Engineer: The target is an Agenet domain-containing protein from Solanoideae, and the binder is a nanobody.

Target sequence: MNFPSRGLVESQHKLSFEVGDNIEVLCQDSGMKGCWFRCKVLQVSEKCLKVQYDDILDCDGPEKLEEWISSNRVASPDKLGIRCIGRLTVRPQLLEDSSDYSIEVGAAVDAWWSDGWWEGVVAEYDVFGSGHLHVYFPGENRISEIQRKNVRISRDWMDDKWVEVKGKKGIRSFINSSLTNVSSSASKSQGTAKI

Starting nanobody: EVQLVESGGGLVQPGGSLTLSCAASGFTVEDYTTAWYRQAPGKKRELVAGIGGFDYTRYMDSVKGRFTISRDNAKNSVYLQMNSLRAEDTAVYYCATRLDSSPDTSYSESDLLWGQGTLVTVSS

This is the structural model for those sequences.
Amino acid sequence: MNFPSRGLVESQHKLSFEVGDNIEVLCQDSGMKGCWFRCKVLQVSEKCLKVQYDDILDCDGPEKLEEWISSNRVASPDKLGIRCIGRLTVRPQLLEDSSDYSIEVGAAVDAWWSDGWWEGVVAEYDVFGSGHLHVYFPGENRISEIQRKNVRISRDWMDDKWVEVKGKKGIRSFINSSLTNVSSSASKSQGTAKI
Amino acid sequence: EVQLVESGGGLVQPGGSLTLSCAASGFTVEDYTTAWYRQAPGKKRELVAGIGGFDYTRYMDSVKGRFTISRDNAKNSVYLQMNSLRAEDTAVYYCATRLDSSPDTSYSESDLLWGQGTLVTVSS
């Protein structure tokens, strides 16, 4: 017996974004893999959204970039295997609740860096007391130093709900494996075999 | 304190090449999005090319394939390589960086850190 679909096809497989909504759009292009850009919905069609990027100017003028994007494109699987399979490249803006819980090594975070929220995993605390974290960005296979205030807990949007993203156990070992080719002399703590 | 300094402008013949430099001081250029803008006399300033993220680049349509933006983090500098120059590329070129980038701020061109500009003249 099939479950009644009183909510129609519209409520089961369509996104319910409306004009004026604040959303995030995941970029999957090389150099920007894993970055969620803040956008505002300008127009809605059956399978697309016209969006304006809050943080990107149009190269042909002083106005913010606008483009049509797919509202139902599935994100590529992440290299760490911690993200939900089937998550879309569009989602509501993540309004982070104020949080004072500790962020541990291996925690899934988003880092505000270079005009966007970059998906990452905490690789190390900065022991020099600066309040910085060392965040591994699997989309670009890079580590950067990020101020704690510019970090939020990462989540996935699935089935009209925010869901937890479990962290990556053994992130330091994973990073060492990923960065061991020729990243020799300069590396000190990140990506080195400190285990 | 914080500043951007452009250099490398000059007079060049059509079809020629020129390299512009933008040296940043007082901040780490790699952490932000930096772009080249240009303004011809009597025209609005336009965004020519940008570099951000992990070397993600963007270009206006009319310069794609001719101009290349790049960043040298060791020199804390951004460059614009301009090839196959045309008369319409004549302008004052500026570099700009969004230093106030945060999840709490809205992007505005008026809030960018600007250099003083360098003149490029393409003329036979």

What does the site look like?

Analyst: It has an aromatic patch, built around target Trp112, Trp113, Trp117 and Trp118, and an acidic loop from Asp54 to Asp60 that also offers hydrophobic Ile56 and Leu57. Numbering is sequential along each chain, with no antibody scheme. Every structure here, like every gain, loss or neutral effect, is a computational estimate rather than a measurement.

Engineer: In the binder's CDR2, Phe54 rests against target Gly31, Trp113, Trp118, Phe137, Glu140 and Arg142, with a backbone hydrogen bond to Gly31. What does F54Y do?

Analyst: It scores below the starting design, which remains our reference, the best so far. The tyrosine hydrogen-bonds to target Ser144, but the pose shifts and it loses Gly31 and Phe137. Accommodating the hydroxyl here seems to cost more than it returns.

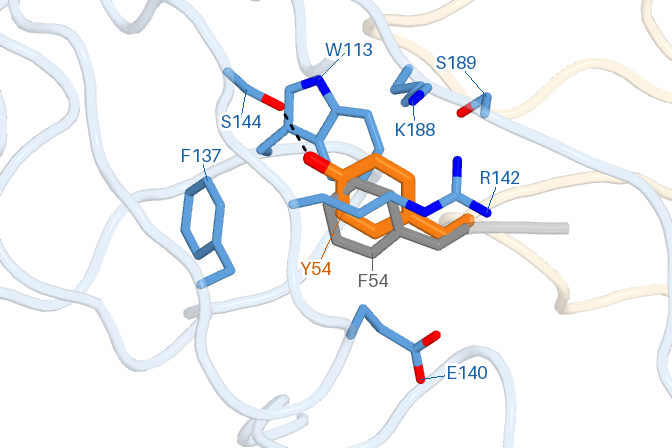
F54Y near target Trp113, Phe137 and Ser144, with the old side chain gray, the new one orange and target residues blue. The close-ups each come from a single predicted structure, whose polar contacts are dashed; the text goes by what most predictions agree on, which may be fewer bonds.

Engineer: Thr33 in CDR1 hydrogen-bonds to target Asp115. How about T33S?

Analyst: It is predicted to be deleterious. Serine keeps that bond and adds one to target Ser114, but binder Phe54 loses its backbone bond to target Gly31. Threonine's methyl may help position the loops.

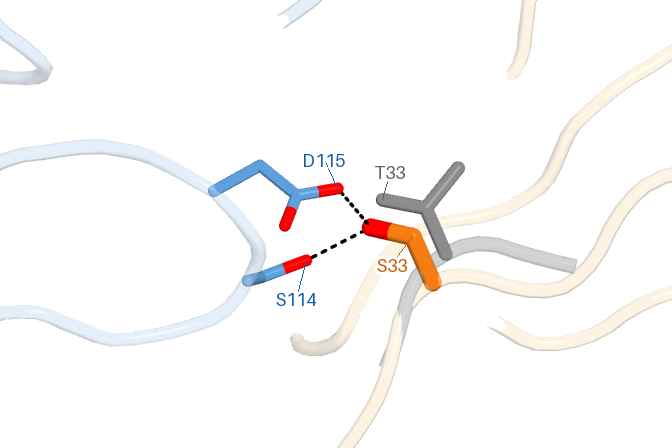
T33S beside target Ser114 and Asp115.

Engineer: Pro103 in CDR3 lies against target Trp112 and Trp117, its backbone bonded to Arg38. What happens with P103V?

Analyst: This candidate scores far below the reference and cannot be placed reliably on the target. Proline's ring probably both shapes the loop and fits the tryptophans, so hydrophobicity alone is not enough.

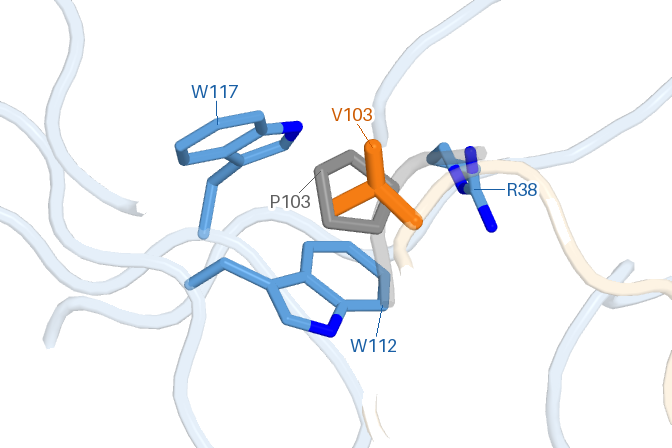
P103V with target Arg38, Trp112 and Trp117.

Engineer: Ser106, also in CDR3, hydrogen-bonds to target Lys64. And S106R?

Analyst: It gives a better predicted binder and becomes the reference. Arginine trades that bond for a salt bridge to target Asp54, which apparently outweighs being near the positive charge of target Arg38.

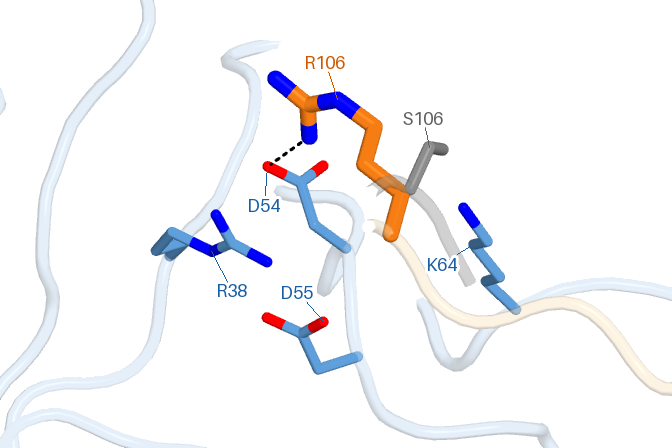
S106R among target Arg38, Asp54, Asp55 and Lys64.

Engineer: Gly53 in CDR2 bonds through its backbone to target Ser114. How does G53S fare?

Analyst: It scores below the reference. Serine retains the backbone bond, adds a side-chain bond to Ser114 and touches target Trp113 and Trp118. Those contacts don't explain the decline; perhaps the loop needs glycine's backbone freedom.

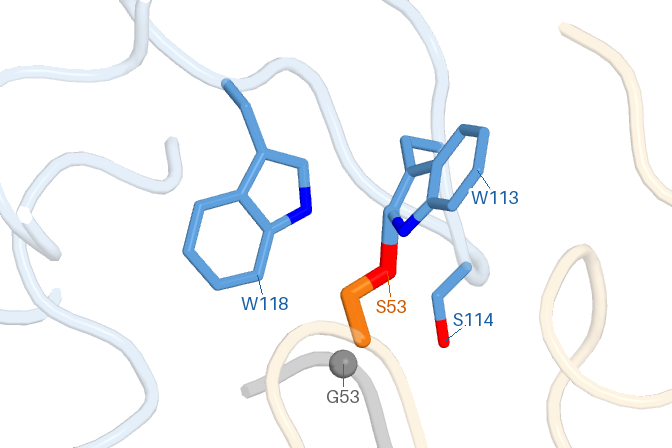
G53S beside target Trp113, Ser114 and Trp118.

Engineer: Asp31 in CDR1 only grazes target Trp113 and Ser114. What about D31S?

Analyst: The mutation is predicted to be beneficial, so the reference is now D31S/S106R. Serine settles against Trp113 and forms a backbone-to-backbone hydrogen bond with Ser114. A small neutral residue probably approaches the aromatic ring more easily than a carboxylate, which prefers to stay hydrated.

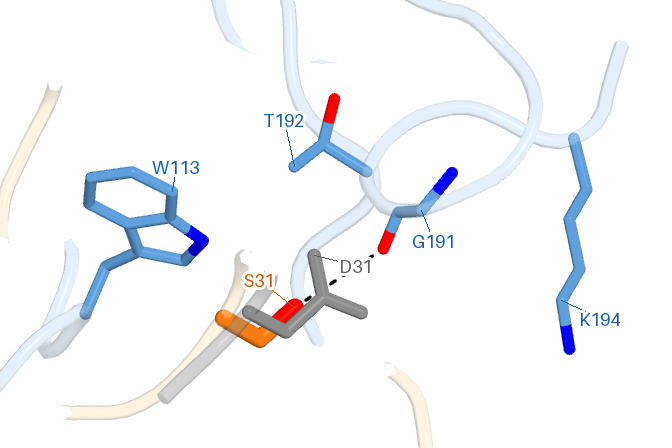
D31S with target Trp113.

Engineer: Binder Phe54 still has its aromatic neighbors and its bond to target Gly31. What does F54Y do on this reference?

Analyst: Here it is predicted to be neutral, and phenylalanine stays. Tyrosine reaches target Ser144 while preserving the original contacts. The hydroxyl brings no net gain in either background, and its cost seems to depend on whether the ring stays seated.

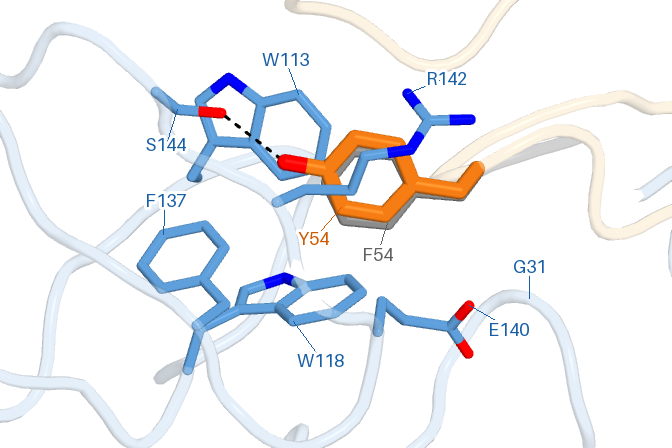
F54Y among target Gly31, Trp113, Trp118, Phe137 and Ser144.

Engineer: Tyr107 in CDR3 leans on target Asp55 and Leu57. How does Y107L compare?

Analyst: It is a poorer predicted binder. Leucine keeps those neighbors and adds target Ile56 and a backbone bond to Asp54. Elsewhere, though, binder Ser31 loses its backbone bond to target Ser114, and binder Phe54 its packing against target Gly31. The local gains may come at the expense of the other loops.

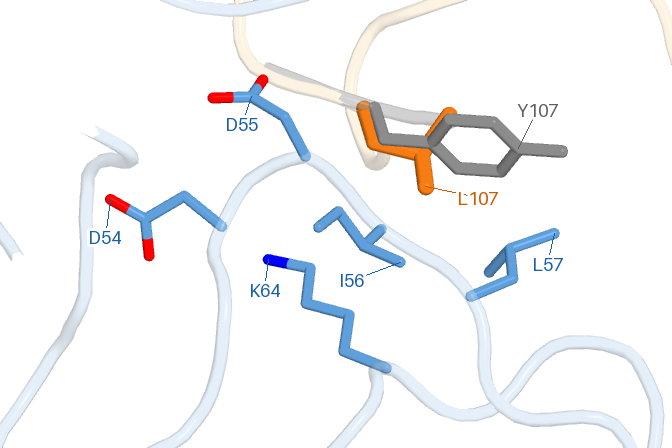
Y107L alongside target Asp54, Asp55, Ile56 and Leu57.

Engineer: Ser102 in CDR3 makes only glancing contact with target Arg38 and Trp112. What about S102F?

Analyst: It is predicted to be strongly deleterious, and no dependable pose emerges. The rigid ring might disturb the loop, but there are no contacts to confirm that.

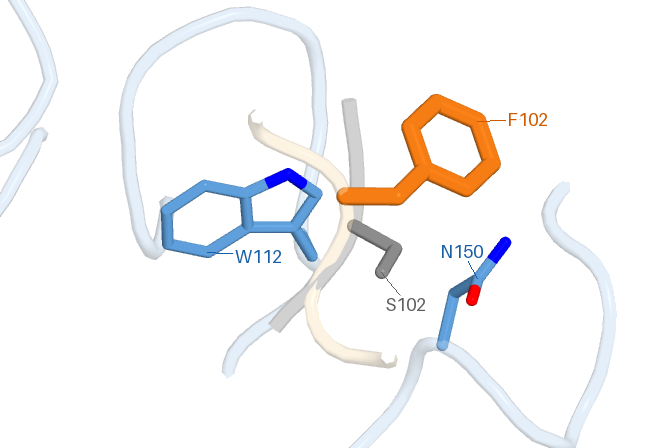
S102F near target Trp112 and Asn150.

Engineer: Tyr56 in CDR2 now touches target Asp29, Gly31 and Met32 and hydrogen-bonds to Asp29. What does Y56F do?

Analyst: It scores far below the reference. Of those contacts, only Met32 survives. Since the mutation removes just the hydroxyl, its bond to Asp29 likely holds the ring against this target loop.

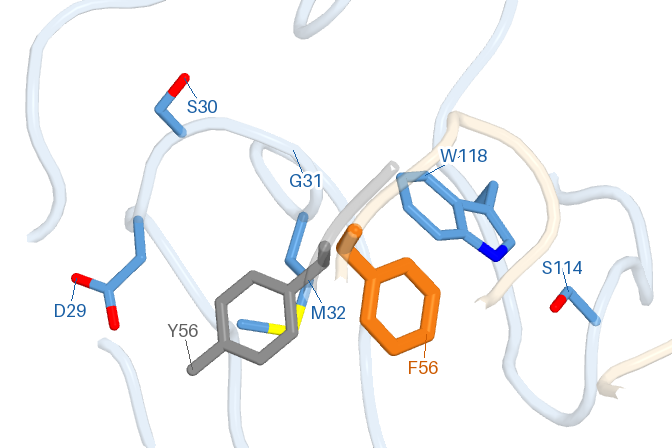
Y56F beside target Asp29, Gly31 and Met32.

Engineer: Back at binder Ser102, on the fringe of target Arg38 and Trp112, how does S102D do?

Analyst: It is a much poorer predicted binder. Aspartate hardly engages either residue. Binder Thr33 gains a bond to target Ser114, while binder Phe54 loses its bond to target Gly31. Extra negative charge may be unwelcome at an already acidic site.

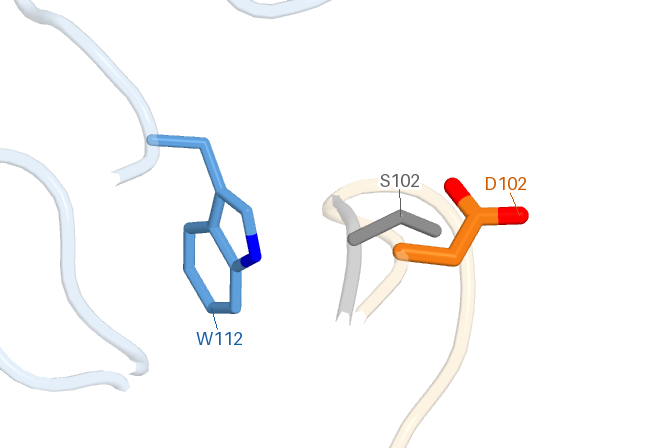
S102D near target Trp112.

Engineer: Gly52 in CDR2 scarcely reaches target Met32 and Ser114. And G52R?

Analyst: This candidate scores above the reference and replaces it. Arginine lies along target Met32 and Ile56 and hydrogen-bonds to the backbone of Asp55. Binder Ser31 also gains a bond to target Trp113, although binder Arg58 loses its bond to target Leu57. The long side chain seems to fill unused space, bringing a positive tip to the acidic loop.

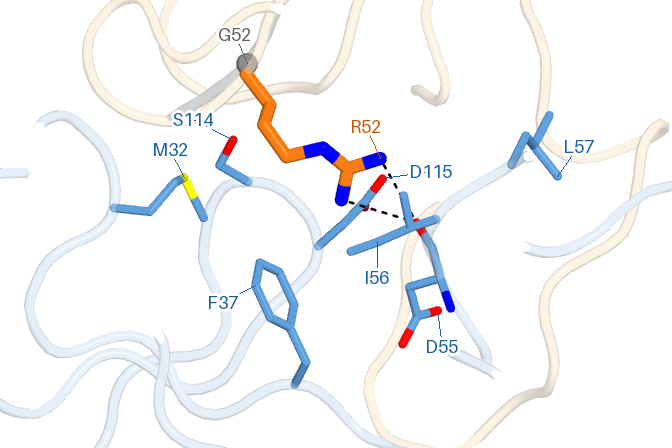
G52R among target Met32, Asp55, Ile56 and Ser114.

Engineer: With G52R carried forward, binder Ser102 still just brushes target Arg38 and Trp112. What about S102L?

Analyst: It is predicted to be deleterious. Leucine adds only a faint contact with target Asn150, and binder Arg98 loses its packing against target Asp115. A hydrophobic side chain probably finds little to bury itself against here.

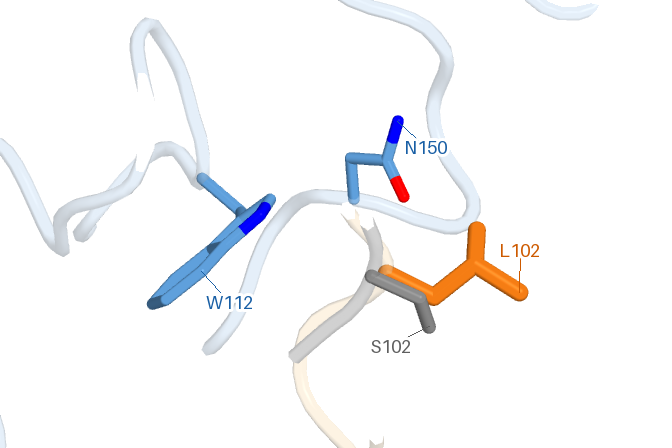
S102L near target Trp112 and Asn150.

Engineer: Tyr32 in CDR1 has only marginal contact with target Ser114. How does Y32Q fare?

Analyst: It scores below the reference. Glutamine is equally peripheral, but the binder loses contacts elsewhere, including its Ser31 bond to target Trp113 and its Arg52 packing against target Ile56. The tyrosine may support the binding loops from within the nanobody.

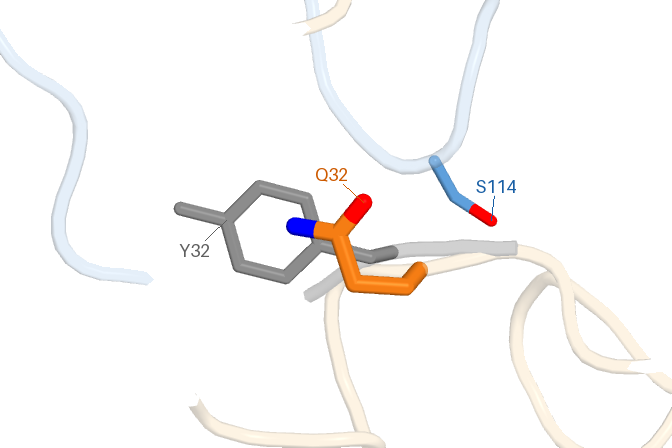
Y32Q beside target Ser114.

Engineer: And S102R, at the binder serine that skims target Arg38 and Trp112?

Analyst: It scores level with the reference, so serine stays. Arginine makes the same light contacts. Size alone therefore cannot explain the other results at this position; a flexible, positive side chain may simply remain in solvent.

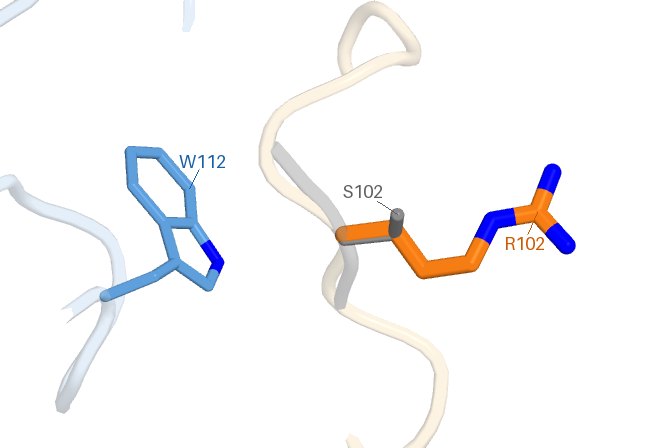
S102R near target Trp112.

Engineer: Binder Tyr107 now rests on target Leu57 and Lys64. What does Y107N do?

Analyst: It yields a poorer predicted binder. Asparagine exchanges that packing for a hydrogen bond to target Asp55, while binder Arg98 loses its salt bridge to that aspartate. As with leucine, replacing the ring appears to unsettle other contacts.

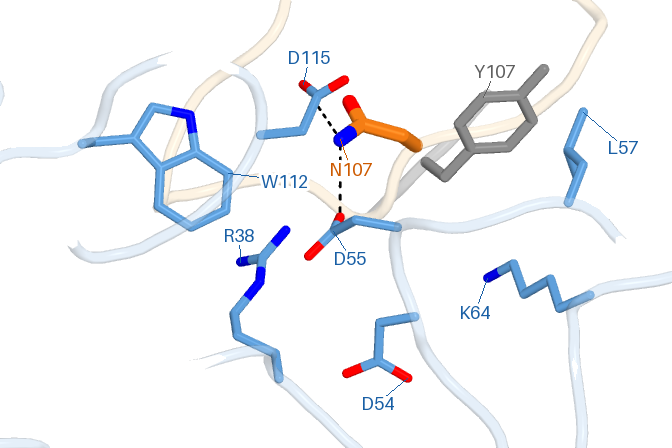
Y107N among target Asp55, Leu57 and Lys64.

Engineer: Which candidate is best overall?

Analyst: D31S/G52R/S106R, which scores far above the start and has a confidently modelled interface.

Its sequence: EVQLVESGGGLVQPGGSLTLSCAASGFTVESYTTAWYRQAPGKKRELVAGIRGFDYTRYMDSVKGRFTISRDNAKNSVYLQMNSLRAEDTAVYYCATRLDSSPDTRYSESDLLWGQGTLVTVSS

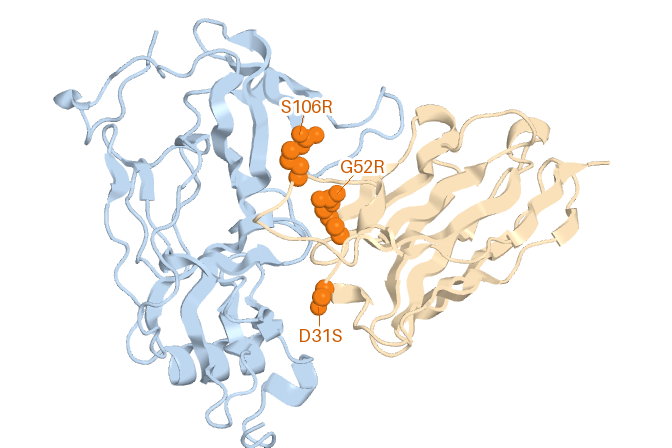
The whole final complex, with the target pale blue, the binder pale orange and the D31S/G52R/S106R side chains as orange spheres.

Engineer: What does this target want from a binder?

Analyst: The predictions favor rings against its tryptophans, from binder Phe54 and Pro103, and a Tyr56 whose hydroxyl reaches target Asp29. Binder Thr33, Arg98 and Ser101 supply polar partners for target Asp115, and small, neutral Ser31 suits target Trp113.

Along the acidic loop, they favor binder Tyr107 for packing and arginines at 52 and 106, although the Arg106 salt bridge is not among the final model's contacts.

They also favor keeping binder Tyr32 and Gly53, and avoiding phenylalanine, leucine or aspartate at 102, despite how little that position touches. Above all, they disfavor losing the binder's Pro103 ring or Tyr56 hydroxyl, and a new hydrogen bond often fails to repay contacts lost elsewhere.